Side-chain choices in a minibinder for TRM112-like protein

The target is the multifunctional methyltransferase subunit TRM112-like protein: MKLLTHNMLTSKCMKGVTVGYPLKINAFDVKVSEVDFNPEFVSRIIPKLDWNVLYNAAESIGQVEDMPKSIVDDYENNTDFLKKVHRVLLEVEVINGELVCPETGRKFPISNGIPNMLLNEDEV

The starting design is a 64-residue minibinder: MHKSIRDIQVDHLYSEAYKLADVMFGDKADEVMKKLGVSEILKKSPEKFETLAKIIIRNPKLLQ

Predicted complex (target, then binder):
């Protein structure tokens, strides 16, 4: 699971869940793999992110490094900042772990980098 | 009533995939969702959501 994917996922479909966001991450195995850097792409997606959720997720799995707590001014022209975002957003992957609903504690397993978000009928 | 529960989950997973397509492709998000057949795949096999999500985020040139 990439942290871009984590930034978008909710447990809101679940019975009794009002917000279901952000999901907590329990990372058992984390891998960092090279992904081709596209600065124009990274610049375009930054305003579509919940930055605090991304930062806290990266910190919780030990992958925040020197990424700023806030989006920097004029970030479109700051290649070093865009590379930090690119690494955290797209190169960091939780291979094995779990996502946890913040309201119910329901655990969604991550296996081979794939979170299983399917709920049983009695949970929906 | 119980026969619609899977439809609720499919609609939710579709909206999550659409958010990723919007982030990745902007105003071309609908075209991506149609090209991949996301609605049809999720109706038949909702467990494939994670595979579809990976395709969306790993292929920024999908429409080229």
């Amino acid at each position: 699971m990439k942290l871009l994917t984590h930034n978008m996922l909710t447990s809101k479909c679940m019975k009794g869940v009002t917000v279901g966001y952000p999901l907590k991450i329990n990372a058992f195995d984390v891998k960092v793999s090279e992904v081709d850097f596209n600065p124009e792409f990274v610049s375009r997606i930054i305003p579509k992110l919940d930055w605090n959720v991304l930062y806290n997720a990266a910190e919780s799995i030990g992958q925040v490094e020197d990424m700023p707590k806030s989006i920097v001014d004029d970030y479109e022209n700051n290649t070093d900042f865009l590379k930090k975002v690119h690494r955290v957003l797209l190169e960091v992957e939780v291979i094995n772990g779990e996502l946890v609903c913040p309201e119910t504690g329901r655990k969604f397993p991550i296996s081979n980098g794939i979170p299983n978000m399917l709920l049983n009928e009695d949970e929906v | 009533m119980h026969k619609s529960i899977r439809d609720i989950q499919v609609d939710h997973l579709y909206s999550e995939a659409y958010k990723l397509a919007d982030v990745m492709f902007g105003d071309k998000a609908d075209e991506v969702m149609k090209k991949l057949g996301v609605s049809e795949i999720l109706k038949k096999s909702p467990e494939k959501f994670e595979t579809l999500a990976k395709i969306i985020i790993r292929n920024p040139k999908l429409l080229q």

Binder helix 1 runs from Glu121 and Val124 at the end of the target chain, past target residues Met8 to Cys13, to a target helix bearing Phe41, Arg44, Ile45 and Lys48. Binder helix 4 meets the target's Ile114 and Pro115 and its charged Lys2 and Glu93. Every structure and every effect on binding described here comes from computation, not experiment. Each trial mutates the working design, the best variant so far.

Trial 1. Problem: Binder Ile8, in helix 1, rests against target Val124. Does Ile8 to Phe send predicted binding up or down, or leave it flat? Solution: Flat. The ring only grazes target Cys13 and Val124, and binder His12 loses its hydrogen bond to the target's Thr10 backbone. Extra bulk seems to find little to grip, and Ile8 stays.

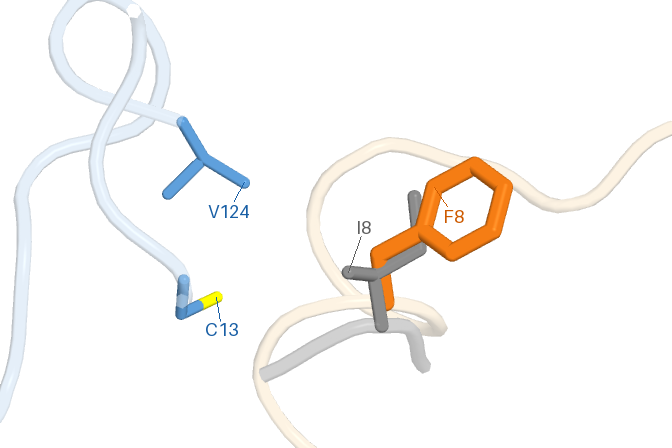
Ile8 to Phe, with the old side chain gray, the new one orange, and target Cys13 and Val124 blue. Throughout, dashed lines are the polar contacts of just the one model drawn; some don't hold up in repeat predictions, and the text doesn't count them.

Trial 2. Problem: Binder Arg58, in helix 4, forms a salt bridge with target Glu93. Is Arg58 to Asp predicted to bind better, worse or the same? Solution: Far better. Aspartate pairs with target Lys2 instead, which suggests that the lysine is the better-placed partner for this position. Asp58 enters the working design.

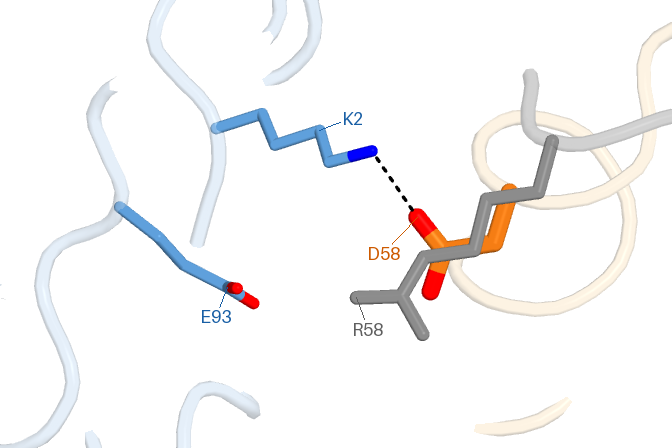
Arg58 to Asp, with target Lys2 and Glu93.

Trial 3. Problem: Binder Ile5, early in helix 1, touches target Glu121 and Val124. Does Ile5 to Lys improve, impair or maintain modelled binding? Solution: It likely improves it. Lysine keeps those contacts and hydrogen-bonds to the Val124 backbone. This bond and the acidic end of the target probably outweigh repulsion from nearby target Lys15. Lys5 is carried forward.

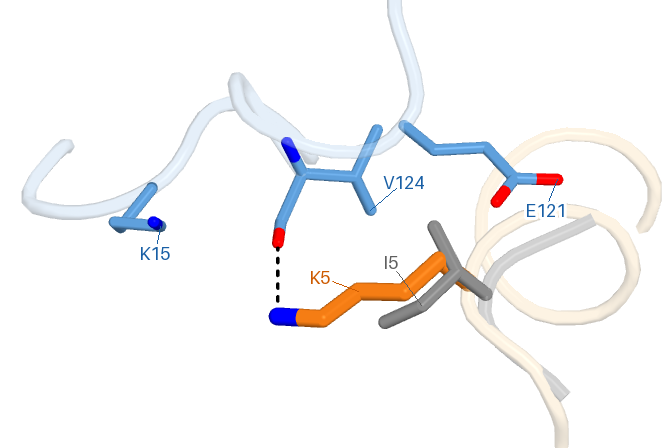
Ile5 to Lys, with target Lys15, Glu121 and Val124.

Trial 4. Problem: Binder Gln9, in helix 1, lies against target Leu118, Leu119 and Val124 and hydrogen-bonds to the Leu119 backbone. With Gln9 to Trp, is predicted binding up, down or flat? Solution: Sharply down. The variant cannot be placed reliably on the target, so its contacts are unknown. The large indole may not fit where a slender amide reaches the backbone. Gln9 stays.

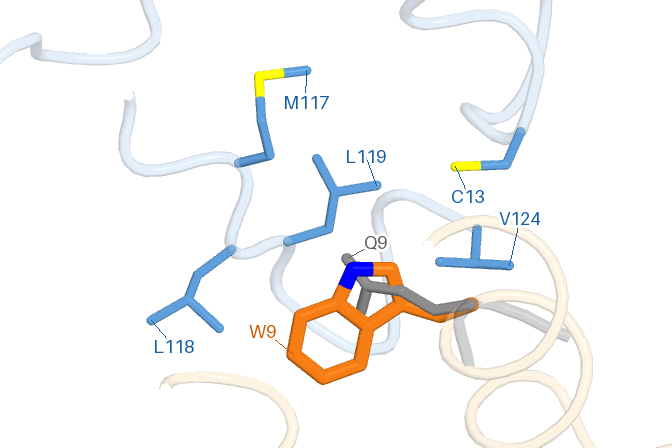
Gln9 to Trp, with target Leu118, Leu119 and Val124.

Trial 5. Problem: Binder Lys5 bonds to the target's Val124 backbone, while binder Val23, late in helix 1, nestles among target Leu4, Met8, Ile45 and Lys48. Is computed binding better, worse or the same with Lys5 to Ile plus Val23 to Ala? Solution: Far worse. Ile5 gives up the hydrogen bond, and Ala23 loses the packing, leaving a bond from its backbone to target Arg44. Undoing trial 3 explains some of the drop, and the shortened hydrophobic side chain plausibly adds to it. Neither mutation is kept.

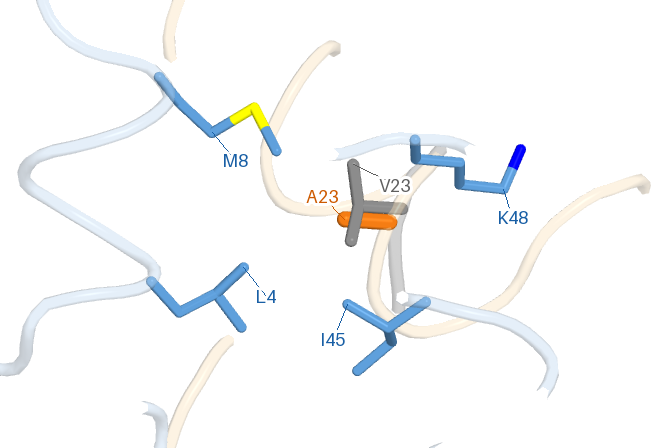
Val23 to Ala, with target Leu4, Met8, Ile45 and Lys48.

Trial 6. Problem: Binder Met24, in helix 1, leans on target Phe41, and its backbone hydrogen-bonds to target Arg44. Is Met24 to Thr expected to improve, impair or maintain binding? Solution: It likely impairs it. Both interactions survive, so the contacts alone do not explain the loss. Short, branched threonine may cover the ring less well or suit the helix poorly. Met24 stays.

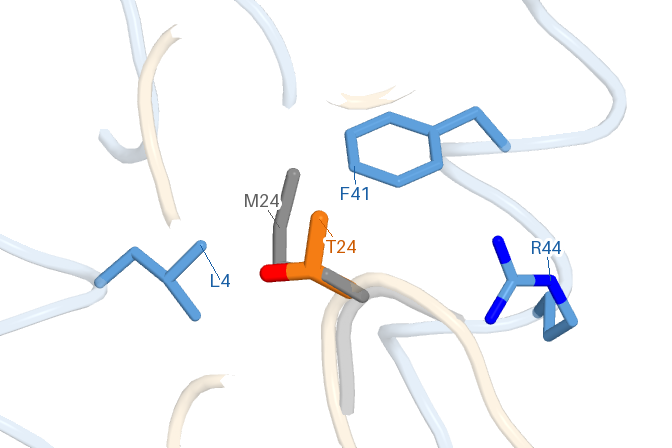
Met24 to Thr, with target Leu4, Phe41 and Arg44.

Trial 7. Problem: Binder Gln9 bonds to the target's Leu119 backbone, and binder Lys54, in helix 4, pairs with target Glu93. With Gln9 to Leu and Lys54 to Glu, is modelled binding up, down or flat? Solution: Far down. Leu9 touches Leu119 without the hydrogen bond, and Glu54 meets target Ile114 but has no salt bridge. Either polar loss could be responsible, as could placing an acid near Glu93. Both mutations are dropped.

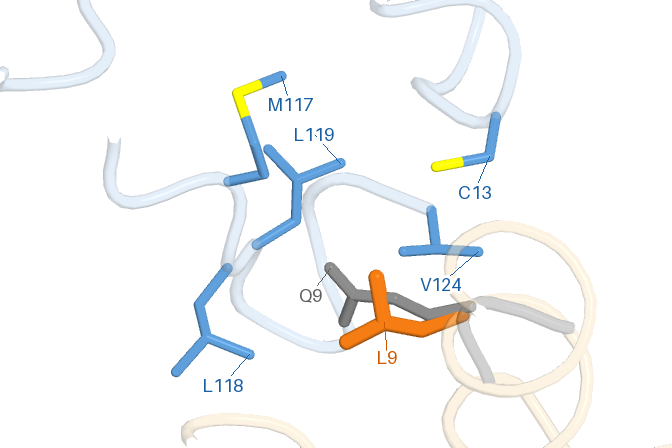
Gln9 to Leu, with target Leu118, Leu119 and Val124.

Trial 8. Problem: Binder Asp58 forms a salt bridge with target Lys2. Is Asp58 to Trp predicted to be better than, worse than or the same as the working design? Solution: Much worse. Tryptophan lies against Lys2 but cannot match its charge, and binder Lys54 loses its bridge to target Glu93. Surface contact appears to be a poor substitute for charge pairing here, and Asp58 remains.

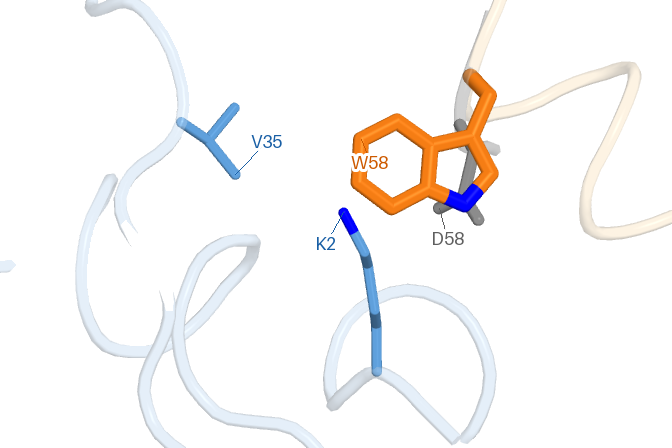
Asp58 to Trp, with target Lys2 and Val35.

Trial 9. Problem: Binder His12, in helix 1, touches target Cys13 and bonds to the Thr10 backbone, while binder Val23 occupies the patch around target Met8 and Ile45. Do His12 to Leu and Val23 to Tyr together improve, impair or maintain predicted binding? Solution: They likely impair it greatly. No dependable arrangement of the complex emerges. Leucine cannot make histidine's hydrogen bond and tyrosine may crowd the patch, but the effects cannot be separated. Neither is kept.

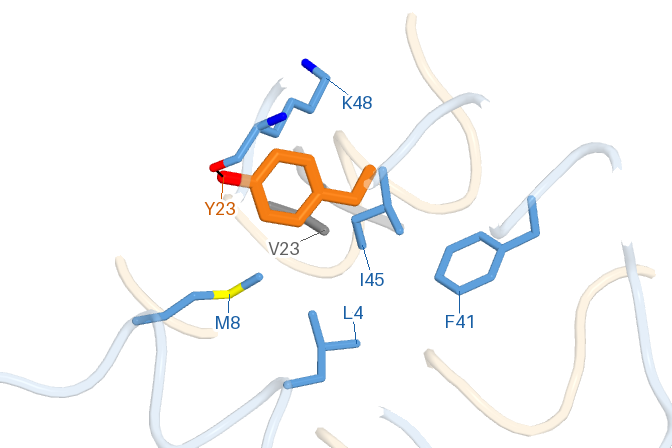
Val23 to Tyr, with target Leu4, Met8, Phe41, Ile45 and Lys48.

Trial 10. Problem: Binder Glu16, in helix 1, contacts target Leu9 and hydrogen-bonds to the Thr10 backbone. Is computed binding up, down or flat after Glu16 to Lys? Solution: Down. Lysine merely brushes target Met8, Leu9 and Thr10, and binder Lys19 loses its bond to the Met8 backbone. The position probably needs a hydrogen-bond acceptor, which the lysine side chain lacks. Glu16 stays.

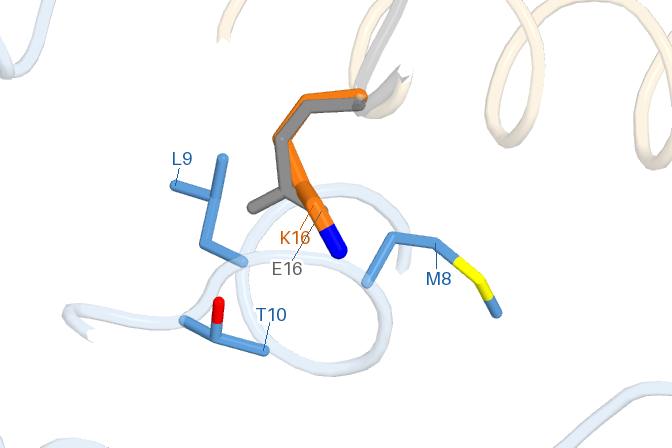
Glu16 to Lys, with target Met8, Leu9 and Thr10.

Trial 11. Problem: In helix 4, binder Ile57 sits against target Leu4, and binder Asp58 pairs with target Lys2. Is modelled binding better, worse or the same with Ile57 to Leu and Asp58 to Gln? Solution: Far worse. Leu57 scarcely reaches target Leu4 and Thr5, Gln58 finds no lasting partner, and binder Lys54 loses its bridge to target Glu93. A cost from removing the acid would agree with trial 8, though looser packing may share the blame. Both are discarded.

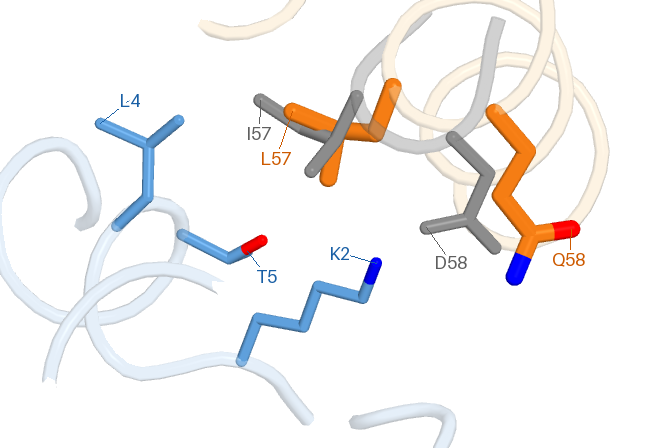
Ile57 to Leu and Asp58 to Gln, with target Lys2, Leu4 and Thr5.

Trial 12. Problem: Binder Lys5 touches target Glu121 and Val124 and bonds to the latter's backbone, close to target Lys15. Does Lys5 to Leu improve, impair or maintain expected binding? Solution: It likely impairs it severely. Leucine keeps the packing but not the bond, and binder His12 loses its bond to target Thr10. Isoleucine and leucine both trail lysine, so the charged tip seems to matter. Lys5 remains.

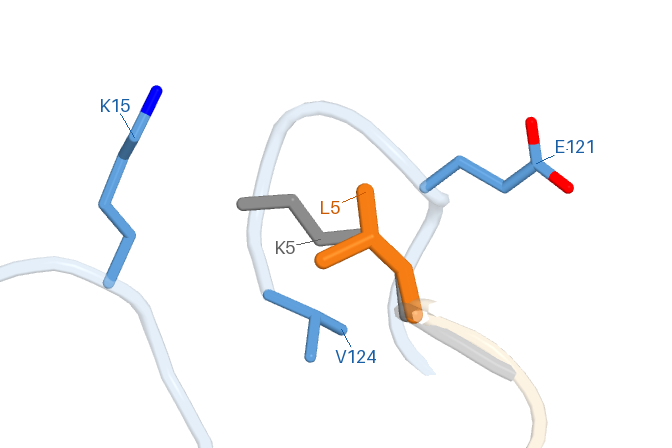
Lys5 to Leu, with target Lys15, Glu121 and Val124.

Trial 13. Problem: Binder Glu16 meets target Leu9 and the Thr10 backbone. With Glu16 to Asn, is predicted binding up, down or flat? Solution: Flat. Asparagine preserves both interactions. Elsewhere, binder His12 and Leu13 gain contact with target Met117, while Lys5 and Gln9 loosen their hold on target Val124. Set beside trial 10, this suggests that accepting a hydrogen bond matters more than negative charge. The working design keeps Glu16.

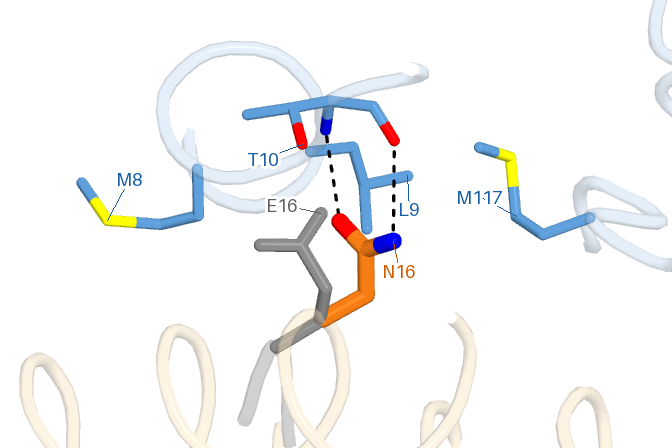
Glu16 to Asn, with target Met8, Leu9, Thr10 and Met117.

Trial 14. Problem: Binder Gln9 and His12 hydrogen-bond to the target backbone at Leu119 and Thr10, respectively. Is Gln9 to Leu with His12 to Phe predicted to bind better, worse or the same? Solution: Worse. The binder shifts, setting Leu9 against target Cys13, Met117 and Leu118, and Phe12 against target Leu9 and Thr10. Binder Glu16 also loses its bond to Thr10. The new packing apparently fails to repay the lost hydrogen bonds, though neither mutation is tested alone. Both are set aside.

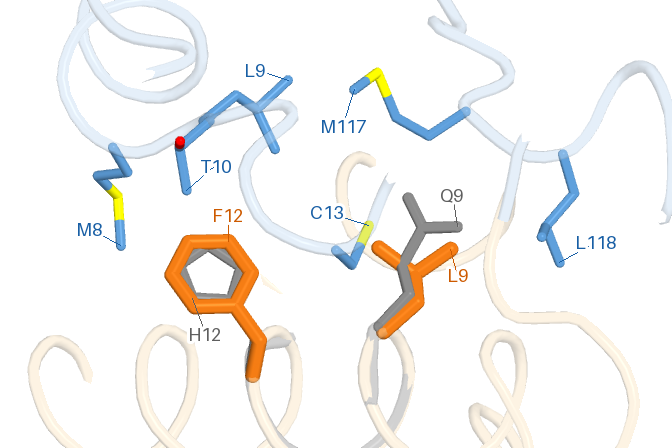
Gln9 to Leu and His12 to Phe, with the old binder laid onto the new pose near target Leu9, Thr10, Cys13, Met117 and Leu118.

Trial 15. Problem: In helix 4, binder Glu50 lies along target Ile114, Pro115 and Asn116 and bonds to the Met117 backbone, while binder Thr51 has no consistent target contact. Do Glu50 to Gly and Thr51 to Ile improve, impair or maintain computed binding? Solution: They likely improve it greatly. Gly50 just skims Ile114 and Pro115, while binder Ile51 and Lys54 now settle against Ile114. Removing a side chain may make room for better hydrophobic packing on this strand, but the credit belongs to the pair. Both join the working design.

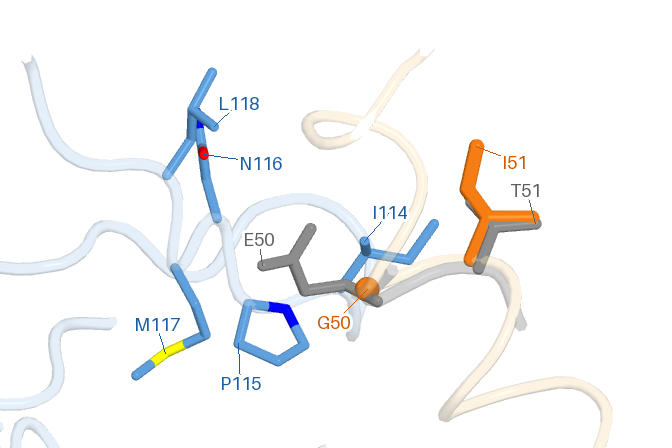
Glu50 to Gly and Thr51 to Ile, with target Ile114 through Leu118.

Trial 16. Problem: Binder Gly50 makes only glancing contact with target Ile114 and Pro115. Is modelled binding up, down or flat after Gly50 to Val? Solution: Steeply down. Valine reaches Ile114, but binder Ile51 loses its contact there and binder Ile57 leaves target Lys2. The branched side chain may act as a wedge between helix 4 and the target. Gly50 stays.

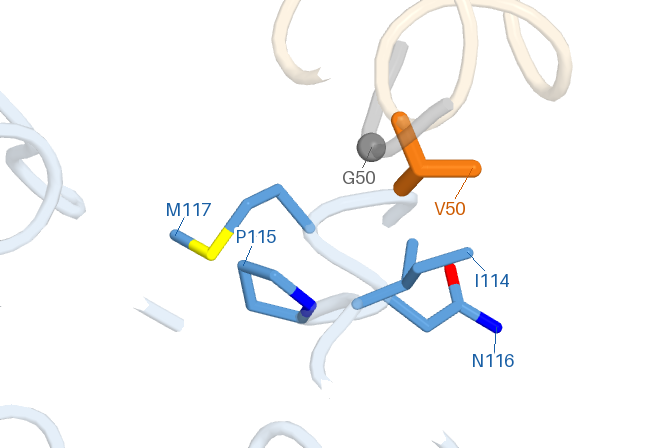
Gly50 to Val, with target Ile114 through Met117.

Trial 17. Problem: Binder Lys54 pairs with target Glu93 and touches Ile114, while binder Ile57 contacts target Lys2 and Leu4. Is predicted binding better, worse or the same with Lys54 to Arg and Ile57 to Val? Solution: About the same. Arginine keeps the salt bridge and trades the Ile114 contact for a bond to the target's Asn112 backbone, while valine retains only Leu4. These conservative changes may each be neutral or may offset one another. Neither is adopted.

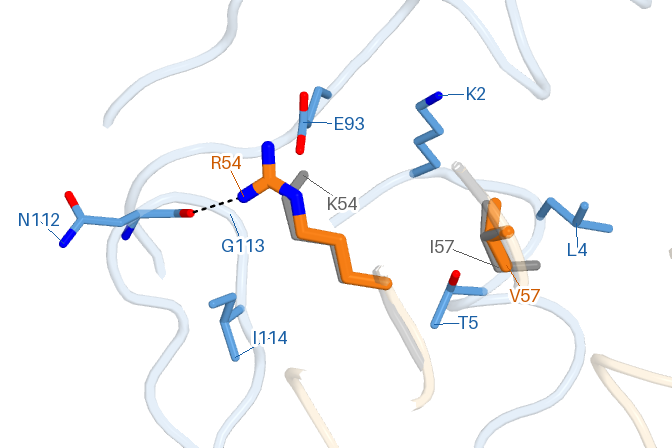
Lys54 to Arg and Ile57 to Val, with target Lys2, Leu4, Glu93, Asn112 and Ile114.

The best design overall is that of trial 15, carrying Ile5 to Lys, Glu50 to Gly, Thr51 to Ile and Arg58 to Asp. It is predicted to bind far better than the start, and its interface is modelled with confidence.

Its sequence is: MHKSKRDIQVDHLYSEAYKLADVMFGDKADEVMKKLGVSEILKKSPEKFGILAKIIIDNPKLLQ

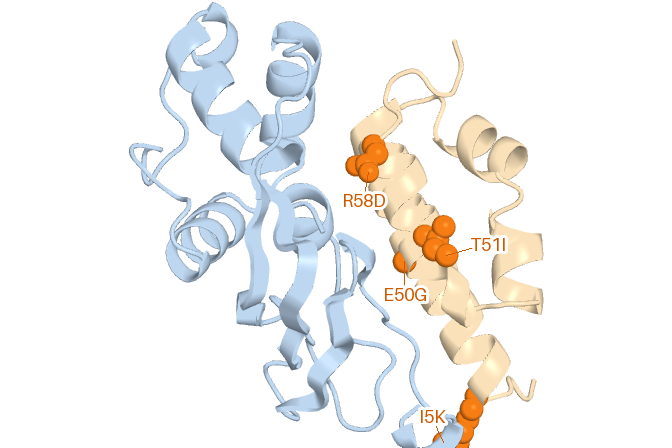
The whole final complex, with the target pale blue, the binder pale orange, and side chains that differ from the start as orange spheres.

Along binder helix 1, the predictions favor polar side chains that reach the target backbone: Lys5 for Val124, Gln9 for Leu119, and His12 and an acceptor at 16, either Glu or Asn, for Thr10. Farther along, they favor hydrophobic Val23 among target Leu4, Met8 and Ile45, and Met24 against target Phe41. The evidence for His12 and Val23 comes only from paired mutations.

Along helix 4, they favor Gly50 together with Ile51 beside target Ile114, a positive residue at 54 for target Glu93, Ile or perhaps Val at 57 for target Leu4, and Asp58 for target Lys2. They argue against trading hydrogen bonds or salt bridges for hydrophobic bulk, and against lysine at 16, threonine at 24 and valine at 50.